# Changing a Minibinder for the Ribonuclease P Protein Component, One Step at a Time

The target is the ribonuclease P protein component from Chitinophagaceae.

Target sequence: MTAIKSPHSYGKKEKLKSRKQIGQLFSAGKTIVAFPLKAIYAWQQDAEETVQAGVTTSSRQFKKAVDRNRVKRILREAYRLNKPVLIESLQQKEKKLIIFFIFLGKELPVFEEVNDKMKYVLGKLVKEVVKISADETTATGT

Starting binder sequence: SPFAGLTEEEKEERLFYIDEVYPDILDNLYQELEENSDEKERARIRREIRQSKENKAYFRDAVLNG

Predicted structure:
């Protein structure tokens, strides 16, 4: 039975996998910081989905795997709930991006705090997406 | 190399990202493997797991020795 995607799903094709994507993030990715959240992103038209995203936290800050997994679950949930507006804006501009969210905090976060910062970060990205057509469409002089 | 000319601080930052990103990638692949009973798909997923481990080693080497 084929699963039906919802606008808040975060499926396996939406997750970062490829060596090319990872290399582009690490070598040339742009950042947005809203402590305790950091996002690194890059434009990637080869992506299978409009956005492919990953999440992490530092093993230096969280020694127990259960704590790291809890932070990652909070990040994924906040992303899933807030991603629709970013995806819609990207689709309107026919753009795709890859992004990685990093939790920088030293203590387990409250979901509401992460969710608020996720809204802020994704809102900044939407503003960047809106700017694309102004910049790209001025290149043709003919 | 896209990693040429990094300062020692920049190398440490890149290694941190590599070492924290790949556990997420591998977690997702292991979850996909657990959810799949078709042997052809399981073999594909196992190849992707091996490739991801090789890619991690590749990026670490590129950062350290770029």
């Amino acid at each position: 039975m084929t699963a039906i995607k919802s606008p808040h799903s975060y499926g396996k094709k939406e997750k970062l996998k490829s060596r090319k994507q990872i290399g582009q993030l690490f070598s040339a990715g742009k950042t947005i910081v809203a402590f305790p959240l950091k996002a690194i992103y890059a434009w990637q038209q080869d992506a299978e989905e409009t956005v492919q995203a990953g999440v992490t936290t530092s093993s230096r800050q969280f020694k127990k795997a259960v704590d790291r997994n809890r932070v990652k679950r909070i990040l994924r949930e906040a992303y899933r709930l807030n991603k629709p507006v970013l995806i819609e804006s990207l689709q309107q501009k026919e753009k795709k991006l890859i992004i990685f969210f990093i939790f920088l905090g030293k203590e387990l976060p409250v979901f509401e705090e992460v969710n608020d910062k996720m809204k802020y970060v994704l809102g900044k990205l939407v503003k960047e997406v809106v700017k694309i057509s102004a910049d790209e469409t001025t290149a043709t002089g003919t | 190399s896209p990693f040429a000319g990094l300062t020692e601080e920049e190398k440490e930052e890149r290694l941190f990202y590599i070492d924290e990103v790949y556990p997420d990638i591998l977690d997702n692949l292991y979850q996909e493997l657990e959810e799949n009973s078709d042997e052809k798909e399981r073999a594909r997923i196992r190849r992707e797991i091996r490739q991801s481990k090789e890619n991690k080693a590749y990026f670490r080497d590129a950062v350290l020795n770029g």

Every structure and every binding effect described here is computed; none has been measured.

## Step 1: P to Y at position 2

What happens when a small, rigid residue near the binder's start becomes a large aromatic one? In the starting design, our first template, P2 sits in the opening loop and rests against the target's S27.

The change is predicted to be neutral, so the template stays as it is. Y2 only grazes S27. The added ring seems to find little to hold, which may be why its size brings no gain.

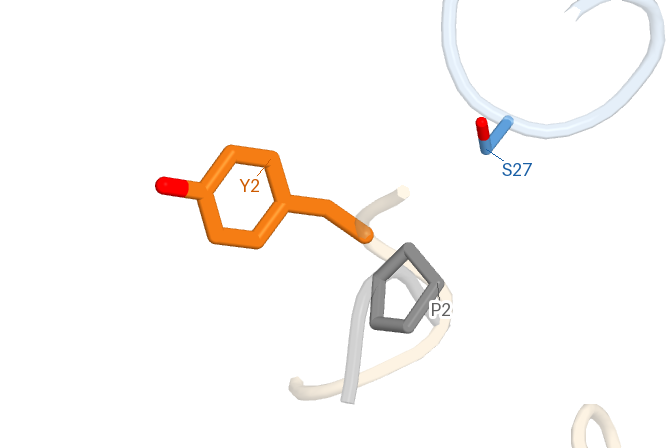
Close-up of P to Y at binder position 2, with the old side chain in gray, the new one in orange and the target's S27 in blue. In every panel, a dashed line is a polar contact in that particular model; the discussion ignores those that don't recur across predictions.

## Step 2: D to E at position 24, N to D at position 55

Two changes come together. On helix 1, D24 forms salt bridges with the target's K72 and R76; on helix 2, N55 lies against the target's R19. Does a longer acid at one site, plus a new acid at the other, alter the binding?

This pair is a better predicted binder, and it becomes the template. E24 keeps both salt bridges, while D55 stays beside R19 and now pairs with its charge. That extra pairing of opposite charges is a likely contributor, though the two changes were never tested apart.

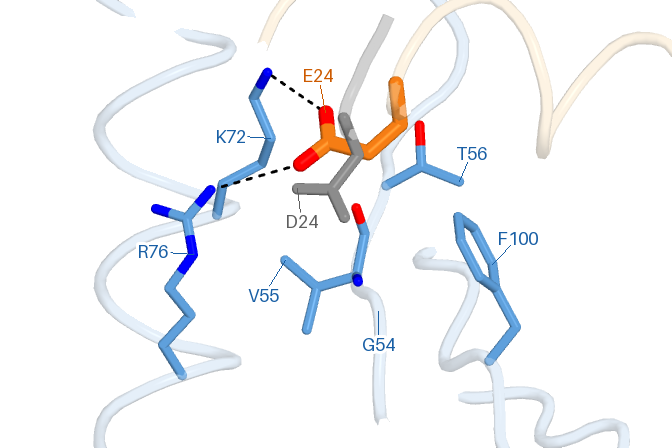
Close-up of D to E at binder position 24, with the target's V55, K72, R76 and F100 among the residues drawn.

## Step 3: E to A at position 20, P to L at position 23

Now consider the middle of helix 1. E20 lies against the target's S58, and P23 has no lasting contact with the target. What if the first shrinks to A and the second becomes a flexible, greasy L?

The modelled interaction gets much stronger, and the template now carries A20 and L23. The binder also shifts in its predicted pose. A20's backbone hydrogen-bonds to T56 and its side chain meets I102; L23 reaches S59 and R68. F16 gains L104, while Y58 and F59 lose contact with R19, and F59 with I22. Swapping a charge for a small nonpolar residue may allow a closer fit, but the credit can't be divided between the changes.

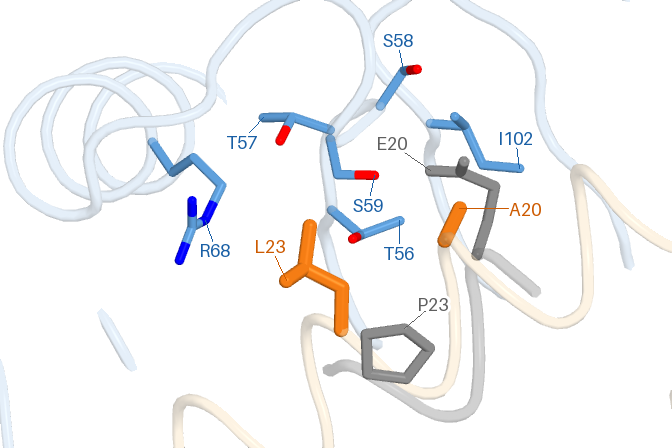
Close-up of E to A at position 20 and P to L at position 23 in the binder, with the target's T56, S58, S59, R68 and I102 among the residues drawn.

## Step 4: R to Q at position 14

How much rests on one long, charged side chain? The side chain of R14, on helix 1, hydrogen-bonds to the backbone of the target's F26. Q is also polar, but shorter and uncharged.

By the score, Q14 is far inferior, and R14 stays in the template. The new side chain hardly meets F26, and the neighboring Y17 loses T31. Q is probably too short to replace what R provides here.

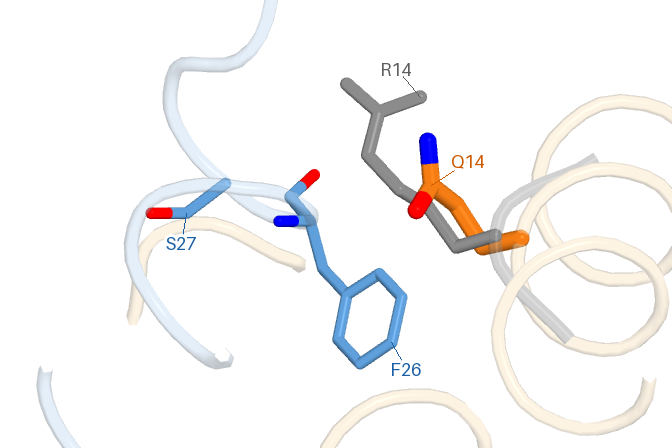
Close-up of R to Q at binder position 14, with the target's F26 and S27.

## Step 5: F to W at position 16, F to R at position 59

Here two aromatic residues change at once. F16, on helix 1, nestles among the target's S58, I102 and L104. F59, on helix 2, lies against G23 and F26. Can the first site take a larger ring, and the second a positive charge?

Together they are expected to hurt badly, so the template is unchanged. W16 trades I102 for R60, and R59 keeps F26 but not G23. In the binder's opening loop, P2 and F3 lose their contacts with S27, and F3 also loses F26. W's bulk may disturb the fit, but R59 could be equally to blame.

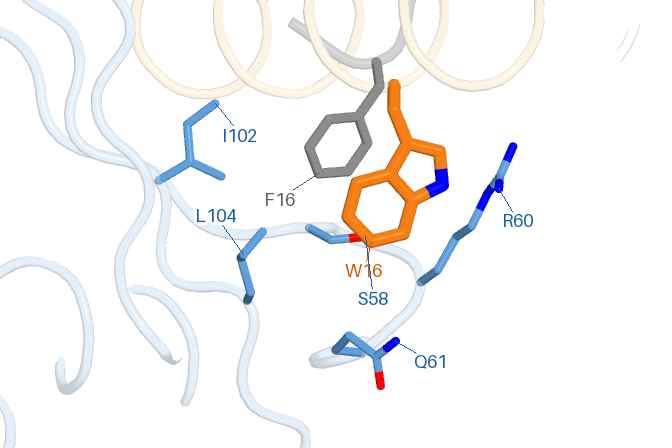
Close-up of F to W at binder position 16, with the target's S58, R60, I102 and L104 among the residues drawn.

## Step 6: Q to E at position 31

Does a new negative charge matter where the binder isn't touching anything? Q31 lies late in helix 1, with no lasting contact to the target.

The answer is a neutral prediction, and the template keeps Q31. E31 has no steady partner either. Y58 and F59 do regain contact with R19, yet the score hardly responds. A side chain that stays clear of the target plausibly has little to say about binding.

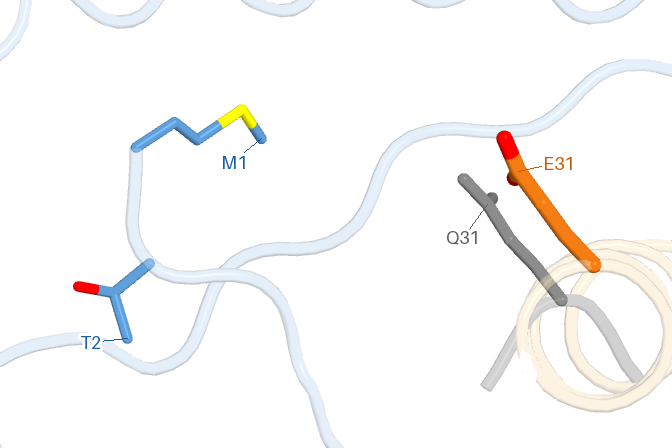
Close-up of Q to E at binder position 31, with the target's M1 and T2.

## Step 7: Y to N at position 17

Y17 is a busy residue on helix 1: it lies against the target's F26, T31, K38, I40 and I102, and hydrogen-bonds to K38. What does the much smaller, polar N do in its place?

N17 is predicted to be beneficial, and it enters the template. It keeps F26, I40 and the hydrogen bond to K38, but gives up T31 and I102; elsewhere, F59 regains R19. Fewer contacts at the site don't explain a better score. At most, they suggest that the polar link to K38 matters more here than the aromatic ring.

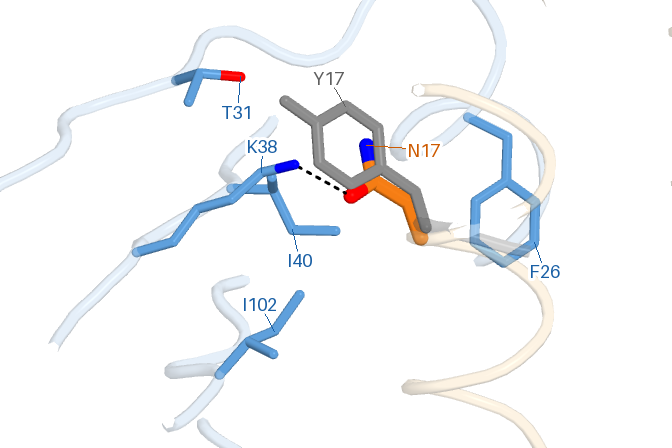
Close-up of Y to N at binder position 17, with the target's F26, T31, K38, I40 and I102.

## Step 8: A to P at position 20

Return to A20, whose backbone hydrogen-bonds to the target's T56 while its side chain touches I102. P is also compact and nonpolar. Is that enough?

It isn't, according to the prediction: the modelled interaction gets far weaker, and A20 remains in the template. P20 itself keeps T56 and I102. The losses lie around it: E13's salt bridge with K38, F16's contact with I102 and L23's with R68. P commonly disturbs a helix, which would fit losses spread along this one.

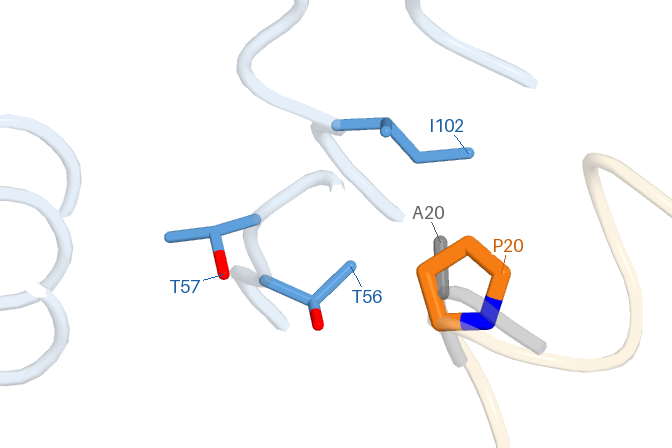
Close-up of A to P at binder position 20, with the target's T56, T57 and I102.

## Step 9: N to R at position 17, R to Q at position 44

N17 touches the target's F26 and I40 and hydrogen-bonds to K38. R44, on helix 2, has no lasting contact. What follows when one site gains a positive charge and the other loses one?

The score barely moves, a neutral prediction, and the template holds. R17's side chain hydrogen-bonds to the backbone of L25 and G29, and keeps F26 and I40 but not the bond to K38. E48 gains a salt bridge with K15, while Y22 loses I22. New polar contacts may simply offset the lost ones.

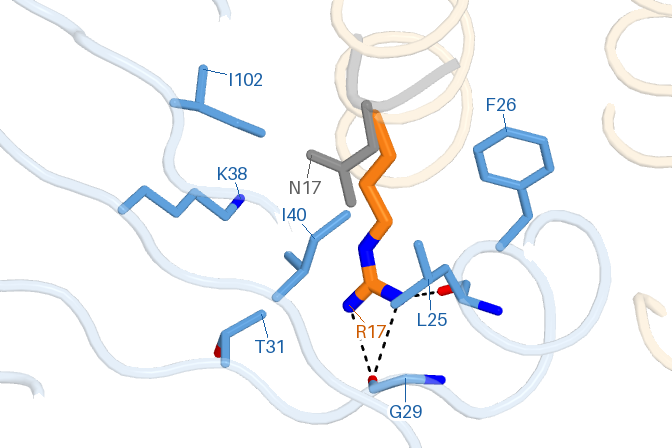
Close-up of N to R at binder position 17, with the target's L25, F26, G29, K38 and I40 among the residues drawn.

## Step 10: F to L at position 3, N to K at position 17

In the opening loop, F3 lies against the target's F26 and S27. N17 has the contacts we have just met. Can L stand in for the aromatic ring while K takes over at 17?

This pair is a much poorer predicted binder, and neither change is kept. L3 has no steady contact with the target, and P2 loses S27. K17 keeps F26 and I40 but hydrogen-bonds to T31 instead of K38. Losing the aromatic contact at position 3 is a plausible cause, though K17 can't be cleared.

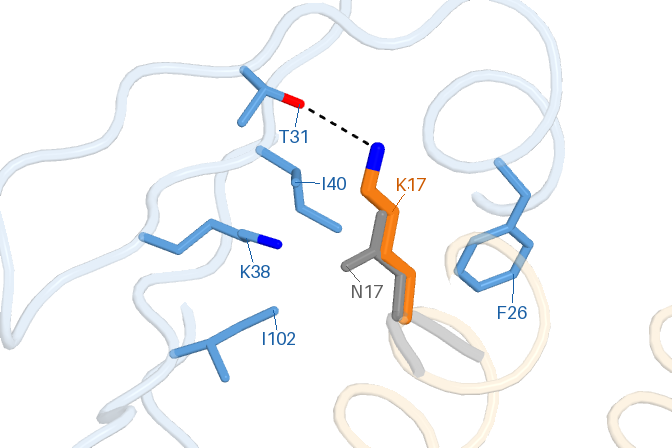
Close-up of N to K at binder position 17, with the target's F26, T31, K38, I40 and I102.

## Step 11: E to I at position 24, F to Y at position 59

E24 pairs with the target's K72 and R76 and also touches V55 and F100. F59 lies against R19, G23 and F26. Would a greasy I at 24, with an added hydroxyl at 59, serve as well?

Taken together, the changes are predicted to be strongly deleterious; the template stands. I24 meets T56, K72 and F100 but has no charge to offer, and Y59 loses R19. N17 and Y22 lose contacts too, and R44 comes near the like-charged K15. The missing salt bridges are the likeliest reason, with Y59's share unknown.

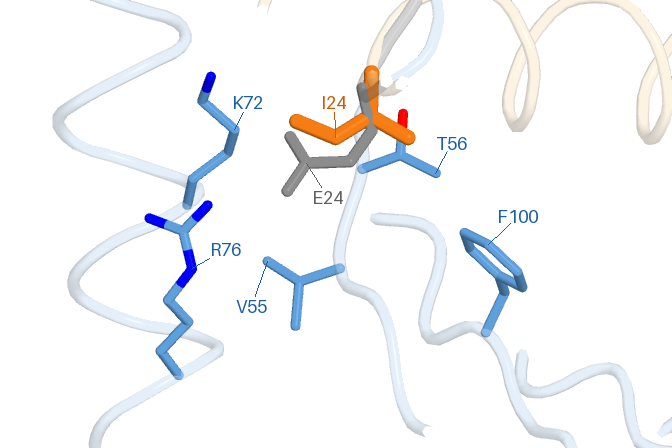
Close-up of E to I at binder position 24, with the target's V55, T56, K72, R76 and F100.

## Step 12: I to V at position 18, E to S at position 24

Suppose E24 gives way to something small but still polar. S replaces it, while I18, which rests against the target's F26, is trimmed to V. Does the score follow?

It stays about level, so the pair counts as neutral and the template is retained. V18 still meets F26. S24's side chain hydrogen-bonds to K72 and to the backbone of V55. N28 also gains a hydrogen bond to K72, as D27 loses its salt bridge there. Keeping a polar partner for K72 may soften the loss of E24's charge.

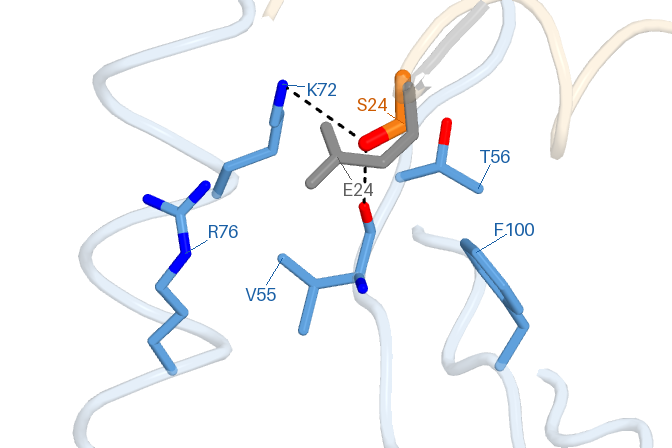
Close-up of E to S at binder position 24, with the target's V55, T56, K72, R76 and F100.

## Step 13: D to E at position 27

One turn along helix 1 from position 24, D27 forms salt bridges with the target's R68 and K72. Does a slightly longer acid make a difference?

Hardly any: the change is predicted to be neutral, and D27 stays in the template. E27 holds both salt bridges, although L23 loses R68. The same charge meeting the same partners probably accounts for the level result.

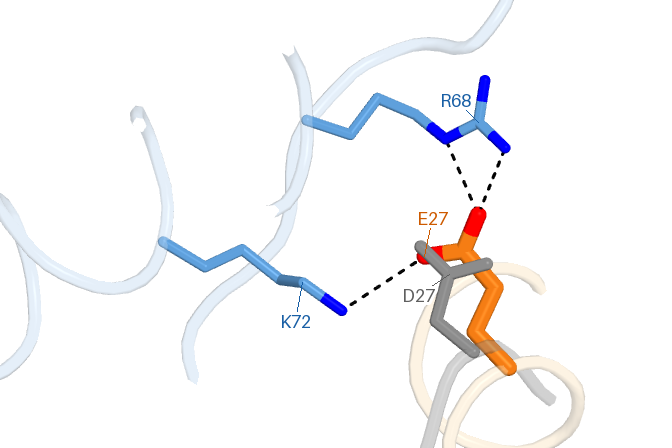
Close-up of D to E at binder position 27, with the target's R68 and K72.

## Step 14: V to L at position 21, E to D at position 48

V21, on helix 1, lies against the target's F26 and F100. E48, on helix 2, touches H8. One side chain grows by a carbon and the other shrinks by one. Are such small changes harmless?

Not by the score, which puts the pair far below the template, so both are dropped. L21 still meets F26 and F100, and L23 gains S58, but D48 loses H8. The shorter acid may no longer reach; whether that, or L21's extra bulk, drives so large a drop is unresolved.

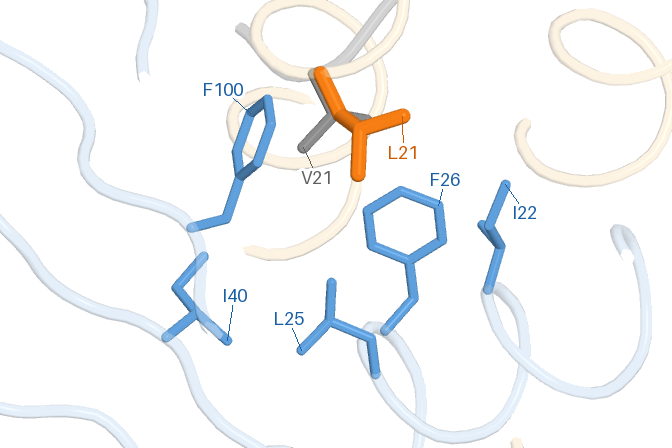
Close-up of V to L at binder position 21, with the target's I22, L25, F26, I40 and F100.

## Step 15: F to D at position 16, F to E at position 59

Back to the two aromatic sites, this time with acids. F16 lies against the target's S58, I102 and L104, and F59 against R19, G23 and F26. What do two negative charges do there?

Overall, the prediction is neutral, and the template keeps both F residues. D16 forms a salt bridge with R60, as does nearby E12. E59 keeps only F26, and N17 loses that same residue. New charge pairing may make up for the lost greasy contact.

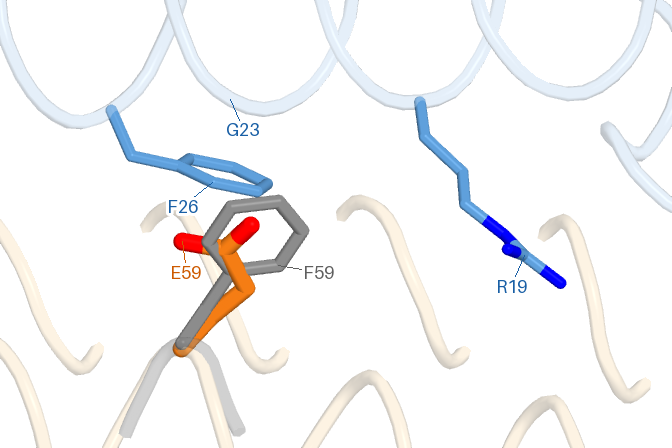
Close-up of F to E at binder position 59, with the target's R19, G23 and F26.

## Step 16: V to N at position 21, E to H at position 24

Both sites are familiar: V21 against the target's F26 and F100, and E24 paired with K72 and R76 while touching V55 and F100. How do a polar N and a ring-bearing H fare?

They are expected to hurt severely, and the template stands. N21 still meets F26 and F100. H24 hydrogen-bonds to the backbone of V55 and touches T56 and F100, but both salt bridges are gone. H lacks E's negative charge, a likely part of the cause, though N21 may contribute.

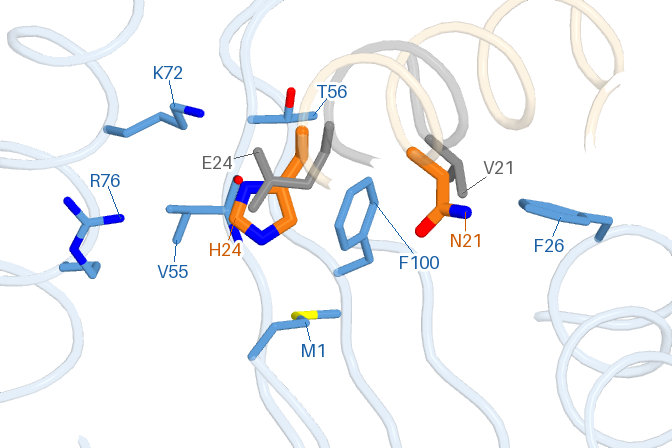
Close-up of V to N at position 21 and E to H at position 24 in the binder, with the target's F26, V55, K72, R76 and F100 among the residues drawn.

## The overall best design

The best design is the template set at step 7. It carries E24, D55, A20, L23 and N17, and is predicted to bind far better than the starting design.

Final binder sequence: SPFAGLTEEEKEERLFNIDAVYLEILDNLYQELEENSDEKERARIRREIRQSKEDKAYFRDAVLNG

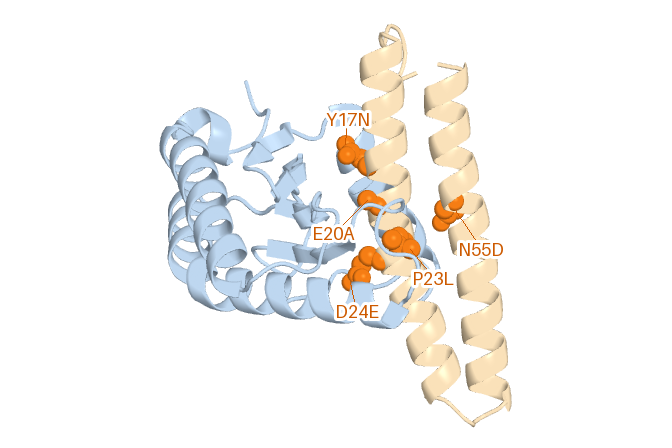
The whole final complex, with the target in pale blue, the binder in pale orange and the side chains that differ from the start as orange spheres.

## What this target wants from a binder

The predictions favor acids facing the target's basic patch. At position 24, E serves K72 and R76; S held level beside a second change, while I and H, which lose the polar link to K72, fell far behind in pairs. At 27, D and E score alike. D55 suits R19, and E13 pairs with K38, though E13 was never varied.

Position 14 favors a long, charged R; Q, tested alone, is much poorer. Position 20 favors small A within the helix and disfavors P. L23 arrived with A20, so its own value is unproven. At 17, N outscores Y; R was level and K far worse, each with a companion change.

Greasy contact around F26 comes from F3, I18, V21 and F59. Replacing F3 or V21 coincided with large losses, always in pairs, whereas V at 18 was tolerated beside S24. The aromatic sites 16 and 59 are less clear: acids at both held level, while W16 with R59, and Y59 with I24, did badly. Keeping F at each is the cautious choice.

The things to avoid, then, are P inside helix 1, a shortened side chain at 14, and a residue at 24 that offers K72 no polar partner.